The target was a bacterial PTS EIIA type-2 domain-containing protein: MATTKKPSPKKAAKPAVKPTAKPKAKPKPKPMPRKIARSKTPPSMSLENYLGKTQIFMLKTREKQTIIKEMLQKLEKLGKLENSDRYYAQVIHRESLENTGIGAGLAIPHARTDSVASFTTVLGVSEEGIDYQSYDGVPVRYVLLSIFPTEMSTKYLYLVGMMARIFSSAEKRVKIDEAGTPAKIFAVLAKDAKEYFESISEKTEETAEKAESLAGVPSSDLDLLIRLDSLYHLLDEGNTSDSLNGKIDQIKRLIDNRSLTYYERMRKKCQNPFSIIEKNSCSGCHLEIPPIYLKQIKESKGISVCSHCGRFLIII

The starting design was a 65-residue minibinder: SEELERLKEEFERIMDEIINAVAEIDAMDDDVNAEEKLERIDEAFHTLQRDLRKNSKKVQEVLRQ

This is the structural model for those sequences.
Amino acid sequence: MATTKKPSPKKAAKPAVKPTAKPKAKPKPKPMPRKIARSKTPPSMSLENYLGKTQIFMLKTREKQTIIKEMLQKLEKLGKLENSDRYYAQVIHRESLENTGIGAGLAIPHARTDSVASFTTVLGVSEEGIDYQSYDGVPVRYVLLSIFPTEMSTKYLYLVGMMARIFSSAEKRVKIDEAGTPAKIFAVLAKDAKEYFESISEKTEETAEKAESLAGVPSSDLDLLIRLDSLYHLLDEGNTSDSLNGKIDQIKRLIDNRSLTYYERMRKKCQNPFSIIEKNSCSGCHLEIPPIYLKQIKESKGISVCSHCGRFLIII
Amino acid sequence: SEELERLKEEFERIMDEIINAVAEIDAMDDDVNAEEKLERIDEAFHTLQRDLRKNSKKVQEVLRQ
């Protein structure tokens, strides 16, 4: 399952800031389907999207520069990286600007460079600990080294958040330490990542349950919400007039209160409360939409929202 | 200890803040705001690193007492 195809930003055609309202469904919409992501384990969310099975190594030395060089050489030997010396210089430079030890024995050395096209990561585990000179004075025992292009920077932030959460648990660290081999470490981490994704899916299900209050709201409200959003952008740009405020009030009266309330909340949570489906993924959060939910969305004549982030889904 | 519980709550706020920041960054229009988007990515990452490091240092200070 490839969640790697989120629209990278630089050149992707954006839906116009002023939305192109697509297609106006018939005015008699059916209730929105109940959430379909009943599974606690979305198939598209796995550790393998971030860290390959072969990219875990046991670290033998205690010296920071040496382990970084070794890890990059391992990636090169695996065919995941060309010219490890080039990236060593970039990672060490970045590390010199700001130490990447972030607590609980975890460090995240990295280089963001458009010399690579892929998101590449390797995990090193040290039984003895590394003199990393971390701010908290704790030896580093887990090194997550990443090389990625600029367009995948948000994927990197998701990875760091997940690993910070997992390694913050002393219980989970003990299980990793006791695993003893790269293959067993991967299995433990894959379970931990699954639990992490399940906890995120539960928050997404809570968002979807709030979206169930939109049952029976016609898809024509989506067109009105898009127009309202355009008018709010004019306000945000400093365009204030009685005429503009009047148009806003008029549109709000035409929108079902449930849709309006949901939209107003979403607008405060994210800059763009609308998204499209690109290659089976939400263009707003870049997470894959489960196939059964995609089918229900395409067959629905009402408003649909992303089960992960809650953005309104525009069907094209 | 009560201080450790407070630091755990702080950690949760740090995690929530970065999740929200990333969601906002992902919502930005890449073609129009590429430079601003990158600046926000860099700011979010630096804030995350700094806050996690400070939290961990405080935790270690409590544990050493």

All structures and binding effects here were model predictions, and experiments might show otherwise.

The first variant changed D to A at position 26, in the binder's first helix, where the aspartate grazed target T154 and G284. Built from the starting design, it was predicted to be much the weaker binder. It could not be placed confidently on the target, and such light contacts did not explain so large a loss. The starting design remained the parent, the basis for further mutations.

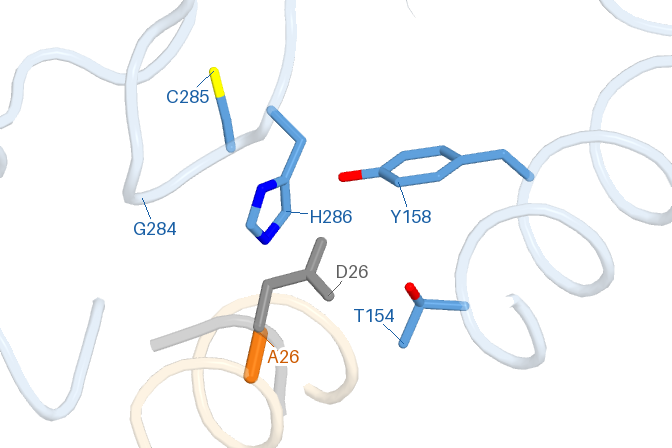
D to A at position 26, with the old side chain in gray, the new one in orange, and target residues including T154 and G284 in blue. In every panel, a dashed line is a polar contact in that particular model; the text goes by what most predictions agree on, which may be fewer bonds.

Q to L at position 49, in the second helix, replaced a glutamine that hydrogen-bonded to target R94 and the N99 backbone and rested against I102 and I108. According to the model, this greatly increased binding. The leucine lay against target E98 and T100, and the binder shifted, its D26 gaining a hydrogen bond to target Y158 while its R53 left target G101. A nonpolar side chain may have been cheaper to bury here than an amide, which must shed its water. This variant became the parent.

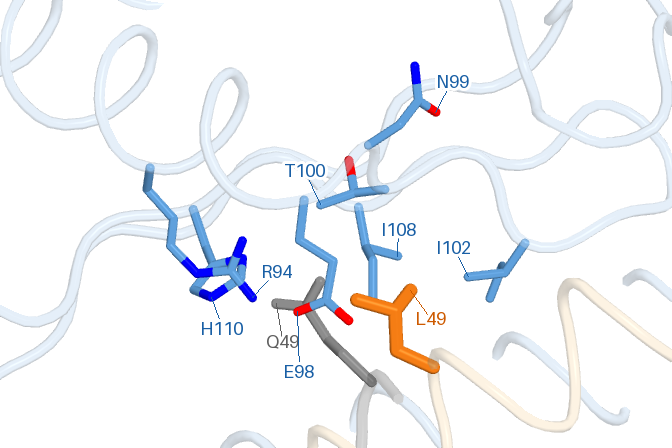
Q to L at position 49, with target R94, E98, N99, T100 and I102.

S to Q at position 56 lengthened a second-helix residue that sat against target D136 and hydrogen-bonded to it. What this produced was far weaker predicted binding. The glutamine met target G103 instead, and target I102 traded its contact with binder L52 for one with L49. The longer side chain probably could not fit where serine made its bond.

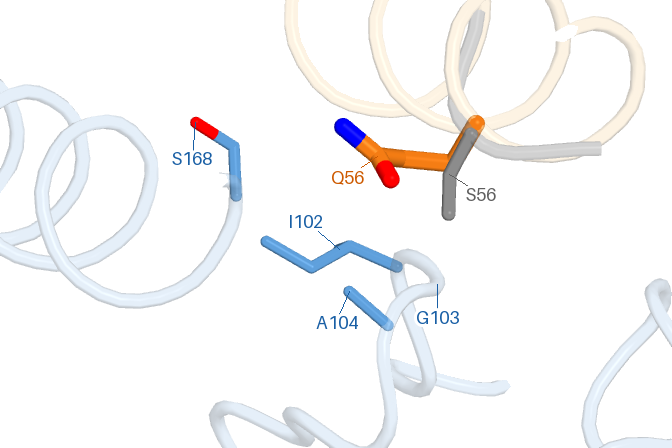
S to Q at position 56, with target I102, G103 and A104.

The next variant combined F to L at position 11 with D to E at position 26. In the parent, F11 leaned on target S168, and D26 hydrogen-bonded to target T154 and Y158. The mutant's modelled binding was sharply diminished. The leucine only brushed target R165 and S168, while the glutamate kept the bond to T154 but not to Y158. Either the lost ring or the longer acid could have been responsible.

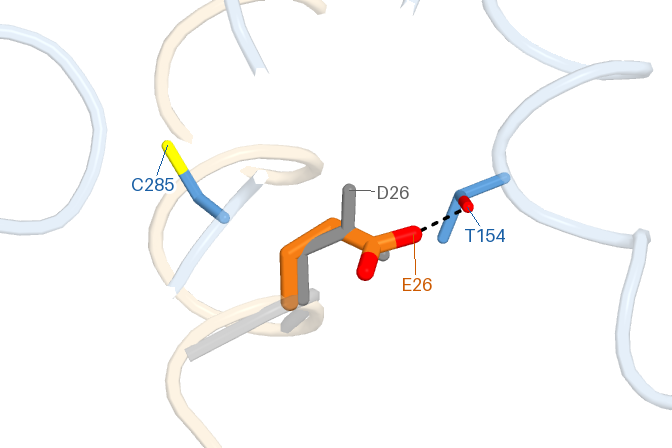
D to E at position 26, with target T154 and C285.

A to R at position 23 enlarged a first-helix residue that just reached target Y158. The computed binding call was a large loss. The arginine hydrogen-bonded to target T204 and the I200 backbone, but the binder moved and its D26 lost the bond to target Y158. The new bonds apparently did not repay the disturbance.

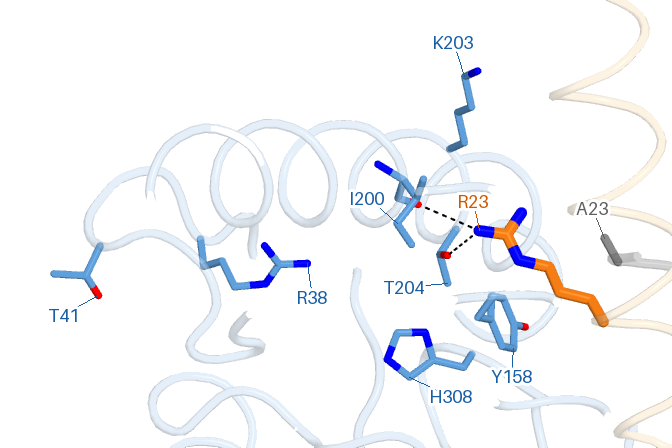
A to R at position 23, with target Y158, I200 and T204.

I to L at position 25 came with S to Y at position 56, replacing residues that contacted target T154 and D136, respectively. Built from the L49 parent, this variant was expected to be by far the weaker binder. No reliable bound arrangement emerged. A need for a small residue at position 56 would fit both tyrosine and glutamine, though position 25 may also have contributed.

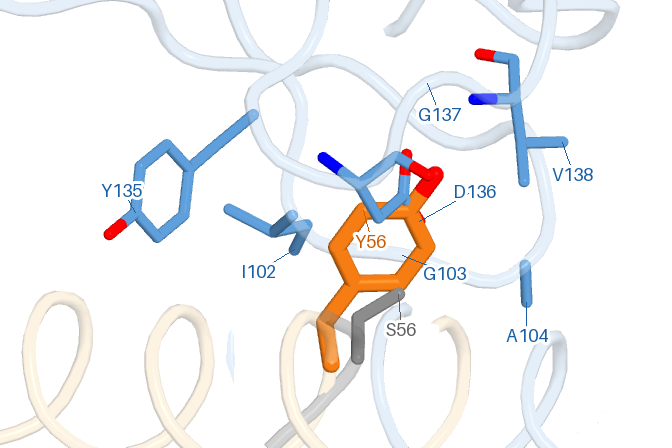
S to Y at position 56, with target G103, Y135 and D136.

D to A at position 30 altered a residue in the binder's loop that had no lasting contact with the target. According to the model, binding decreased greatly. The binder shifted, but the alanine made no steady contact either, so the contacts left this result unexplained.

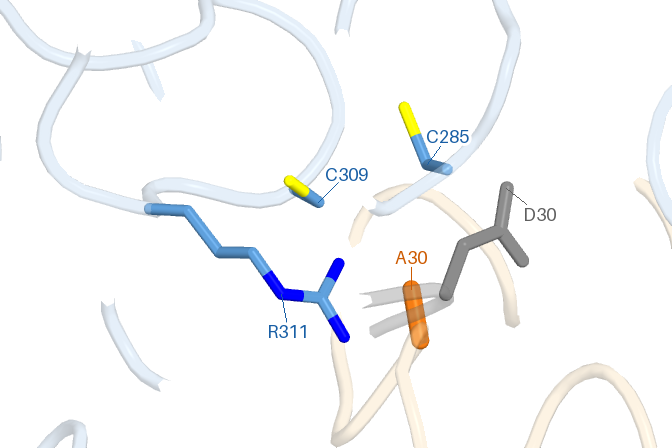
D to A at position 30, with target C285, C309 and R311.

A to E at position 27 was paired with D to L at position 29. Binder A27, at the end of the first helix, had no stable partner, and D29 in the loop skimmed target Q271. What the pair produced was much weaker predicted binding. The variant had no dependable placement on the target. The turn between the helices may have been sensitive to change, but neither mutation was tested alone.

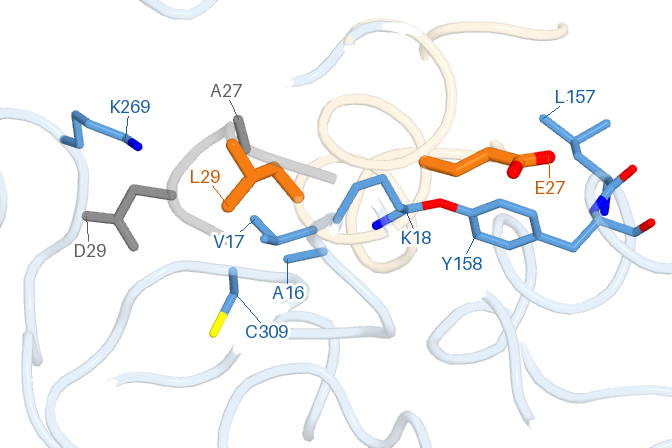
A to E at position 27 and D to L at position 29, with target residues including Y158, K269 and C309.

L to H at position 49 replaced the leucine lying against target E98 and T100. In this mutant, computed binding was greatly diminished. The histidine touched both residues, added target I102 and hydrogen-bonded to the N99 backbone, yet binder D26, I41 and Q60 lost interactions with target Y158, T154 and D136, respectively. Glutamine had also bonded to that backbone, suggesting that these polar side chains seated the binder less favorably than leucine did.

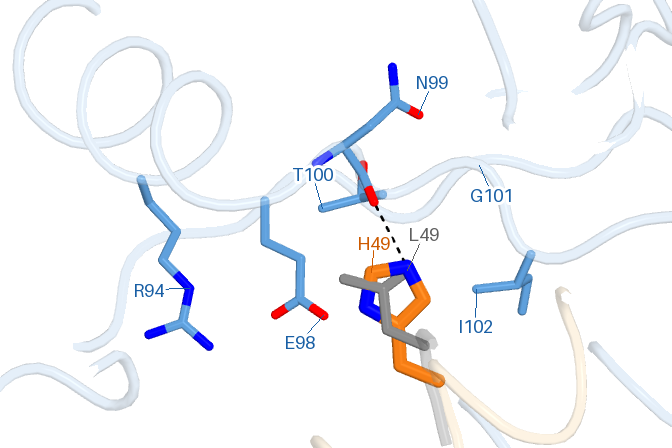
L to H at position 49, with target E98, N99, T100 and I102.

K to S at position 57 shortened a second-helix side chain that ran along target Y135 and D136. The predicted call was a heavy loss of binding. The serine scarcely reached either residue. Lysine's long carbon chain probably covered the tyrosine, with its positive charge suiting the nearby aspartate.

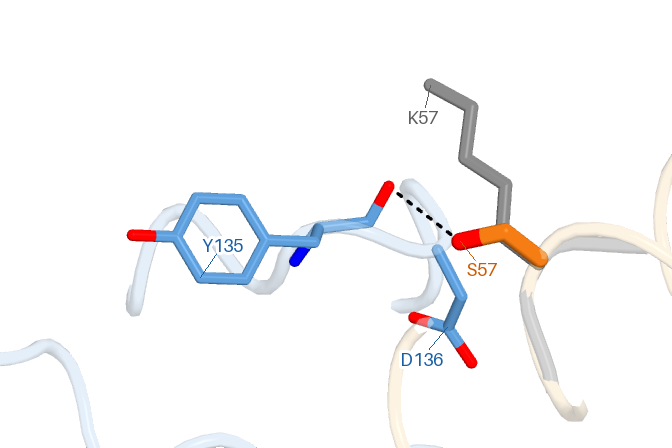
K to S at position 57, with target Y135 and D136.

I to F at position 18 was combined with R to Q at position 53. Binder I18 had no steady target contact, whereas R53 formed a salt bridge with target E98, hydrogen-bonded to the N99 backbone and rested on Y135. Built from the L49 parent, the variant was predicted to be the stronger binder. The phenylalanine reached L157 and G161 on a target helix, plausibly filling space left by glycine's lack of a side chain. The glutamine gave up the salt bridge, kept the other contacts and added a bond to the backbone of target G101. Binder M15 and L49 also gained contact with target G161 and I102, respectively, while the hold on target T154 loosened. Neither mutation could be credited alone, and both passed into the new parent.

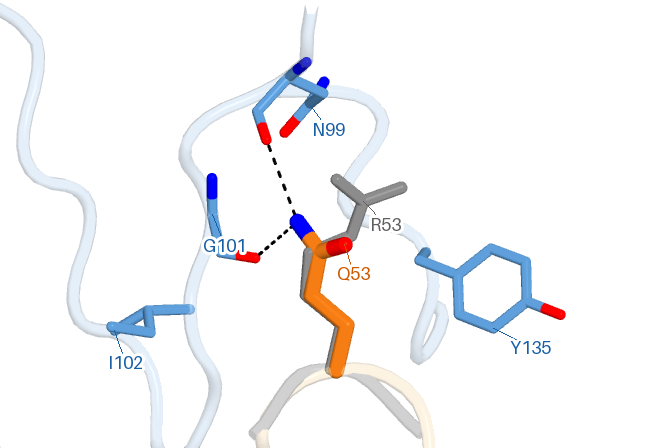
R to Q at position 53, with target N99, G101, I102 and Y135.

E to N at position 24 accompanied Q to W at position 60. Binder E24 had no persistent target contact, and Q60 lay against target V138. According to the model, binding was essentially unaffected. The asparagine found no partner and the tryptophan met the same valine, so its bulk seemed to add little. The parent was kept.

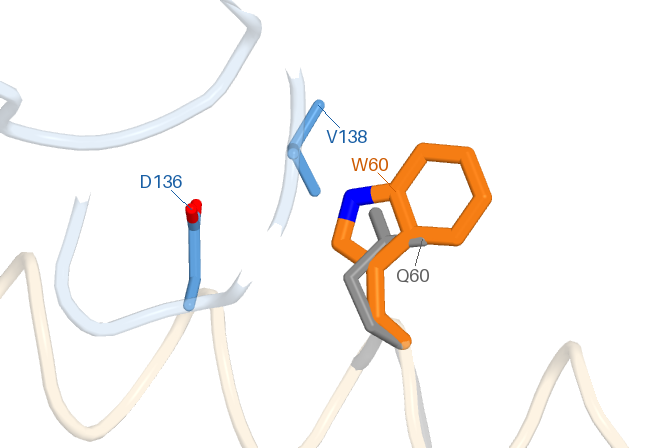
Q to W at position 60, with target D136 and V138.

R to K at position 13 and E to R at position 24 changed first-helix residues that did not steadily engage the target. What they produced was practically unaltered predicted binding. Neither replacement engaged it, which probably explained why even a charge reversal was tolerated. They were not carried forward.

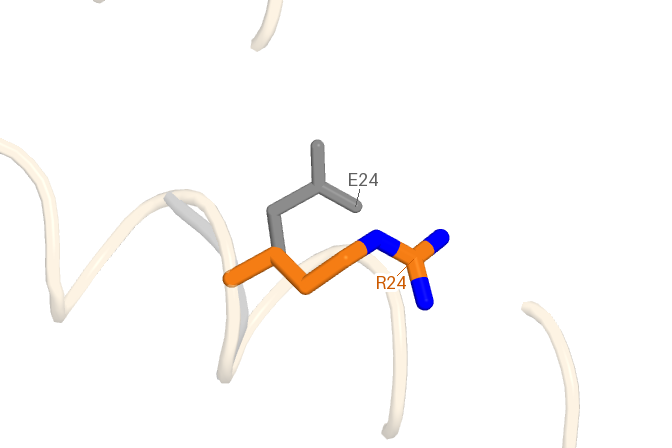
E to R at position 24, with no target residue near enough to be drawn.

D to N at position 16 was joined by K to G at position 54. The old residues made only glancing contact with target R165 and Y135, respectively. The mutant's modelled binding was roughly preserved. The asparagine grazed target R165 and K203, and the glycine had no steady contact, suggesting that neither original charge mattered much. The parent stayed.

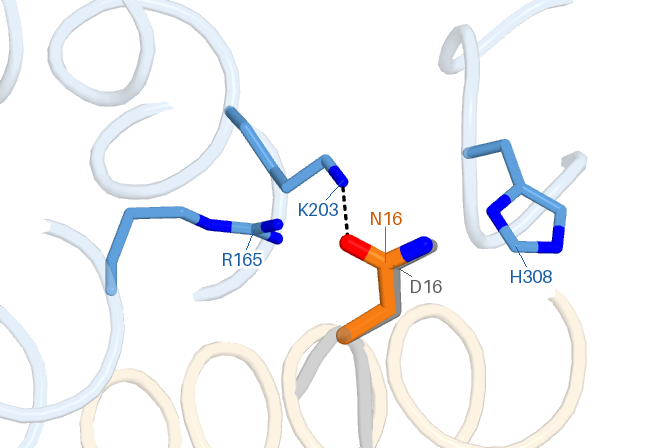
D to N at position 16, with target R165, K203 and H308.

The best design overall carried Q to L at position 49, I to F at position 18 and R to Q at position 53. It had a confidently modelled interface and was predicted to bind far better than the start.

Its sequence was: SEELERLKEEFERIMDEFINAVAEIDAMDDDVNAEEKLERIDEAFHTLLRDLQKNSKKVQEVLRQ

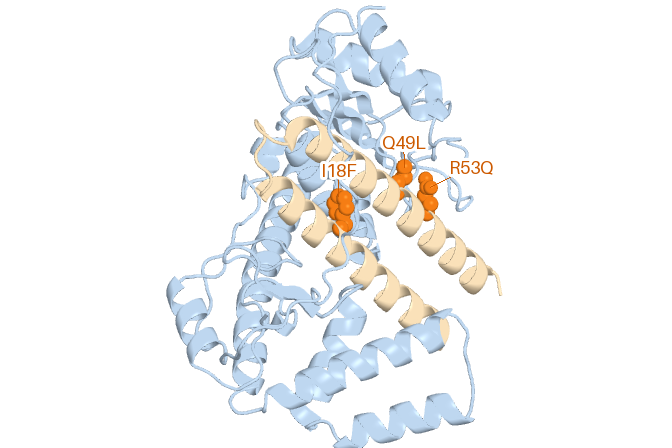
The whole final complex, with the target in pale blue, the binder in pale orange and the side chains that differ from the start as orange spheres.

The predictions favored a binder that covered the target helix from S153 to S168 with nonpolar side chains, supplied by F11, M15, F18, V22, I41 and F45. Against the target loop from E98 to I102, they favored leucine over glutamine or histidine at binder position 49, alongside L52 and a backbone hydrogen-bond partner at position 53. Beside target Y135 and D136, they preferred a small serine at binder position 56 and a long lysine at 57. Polar links completed the interface, joining binder E12, D26, D42 and H46 to target R165, Y158, R112 and E98, respectively.

The predictions disfavored enlarging binder positions 23 and 56 or shortening 57, and every variant that replaced D26, D29 or D30 fared much worse. The paired mutations tried at positions 13, 16, 24, 54 and 60 were tolerated but brought no expected gain in binding.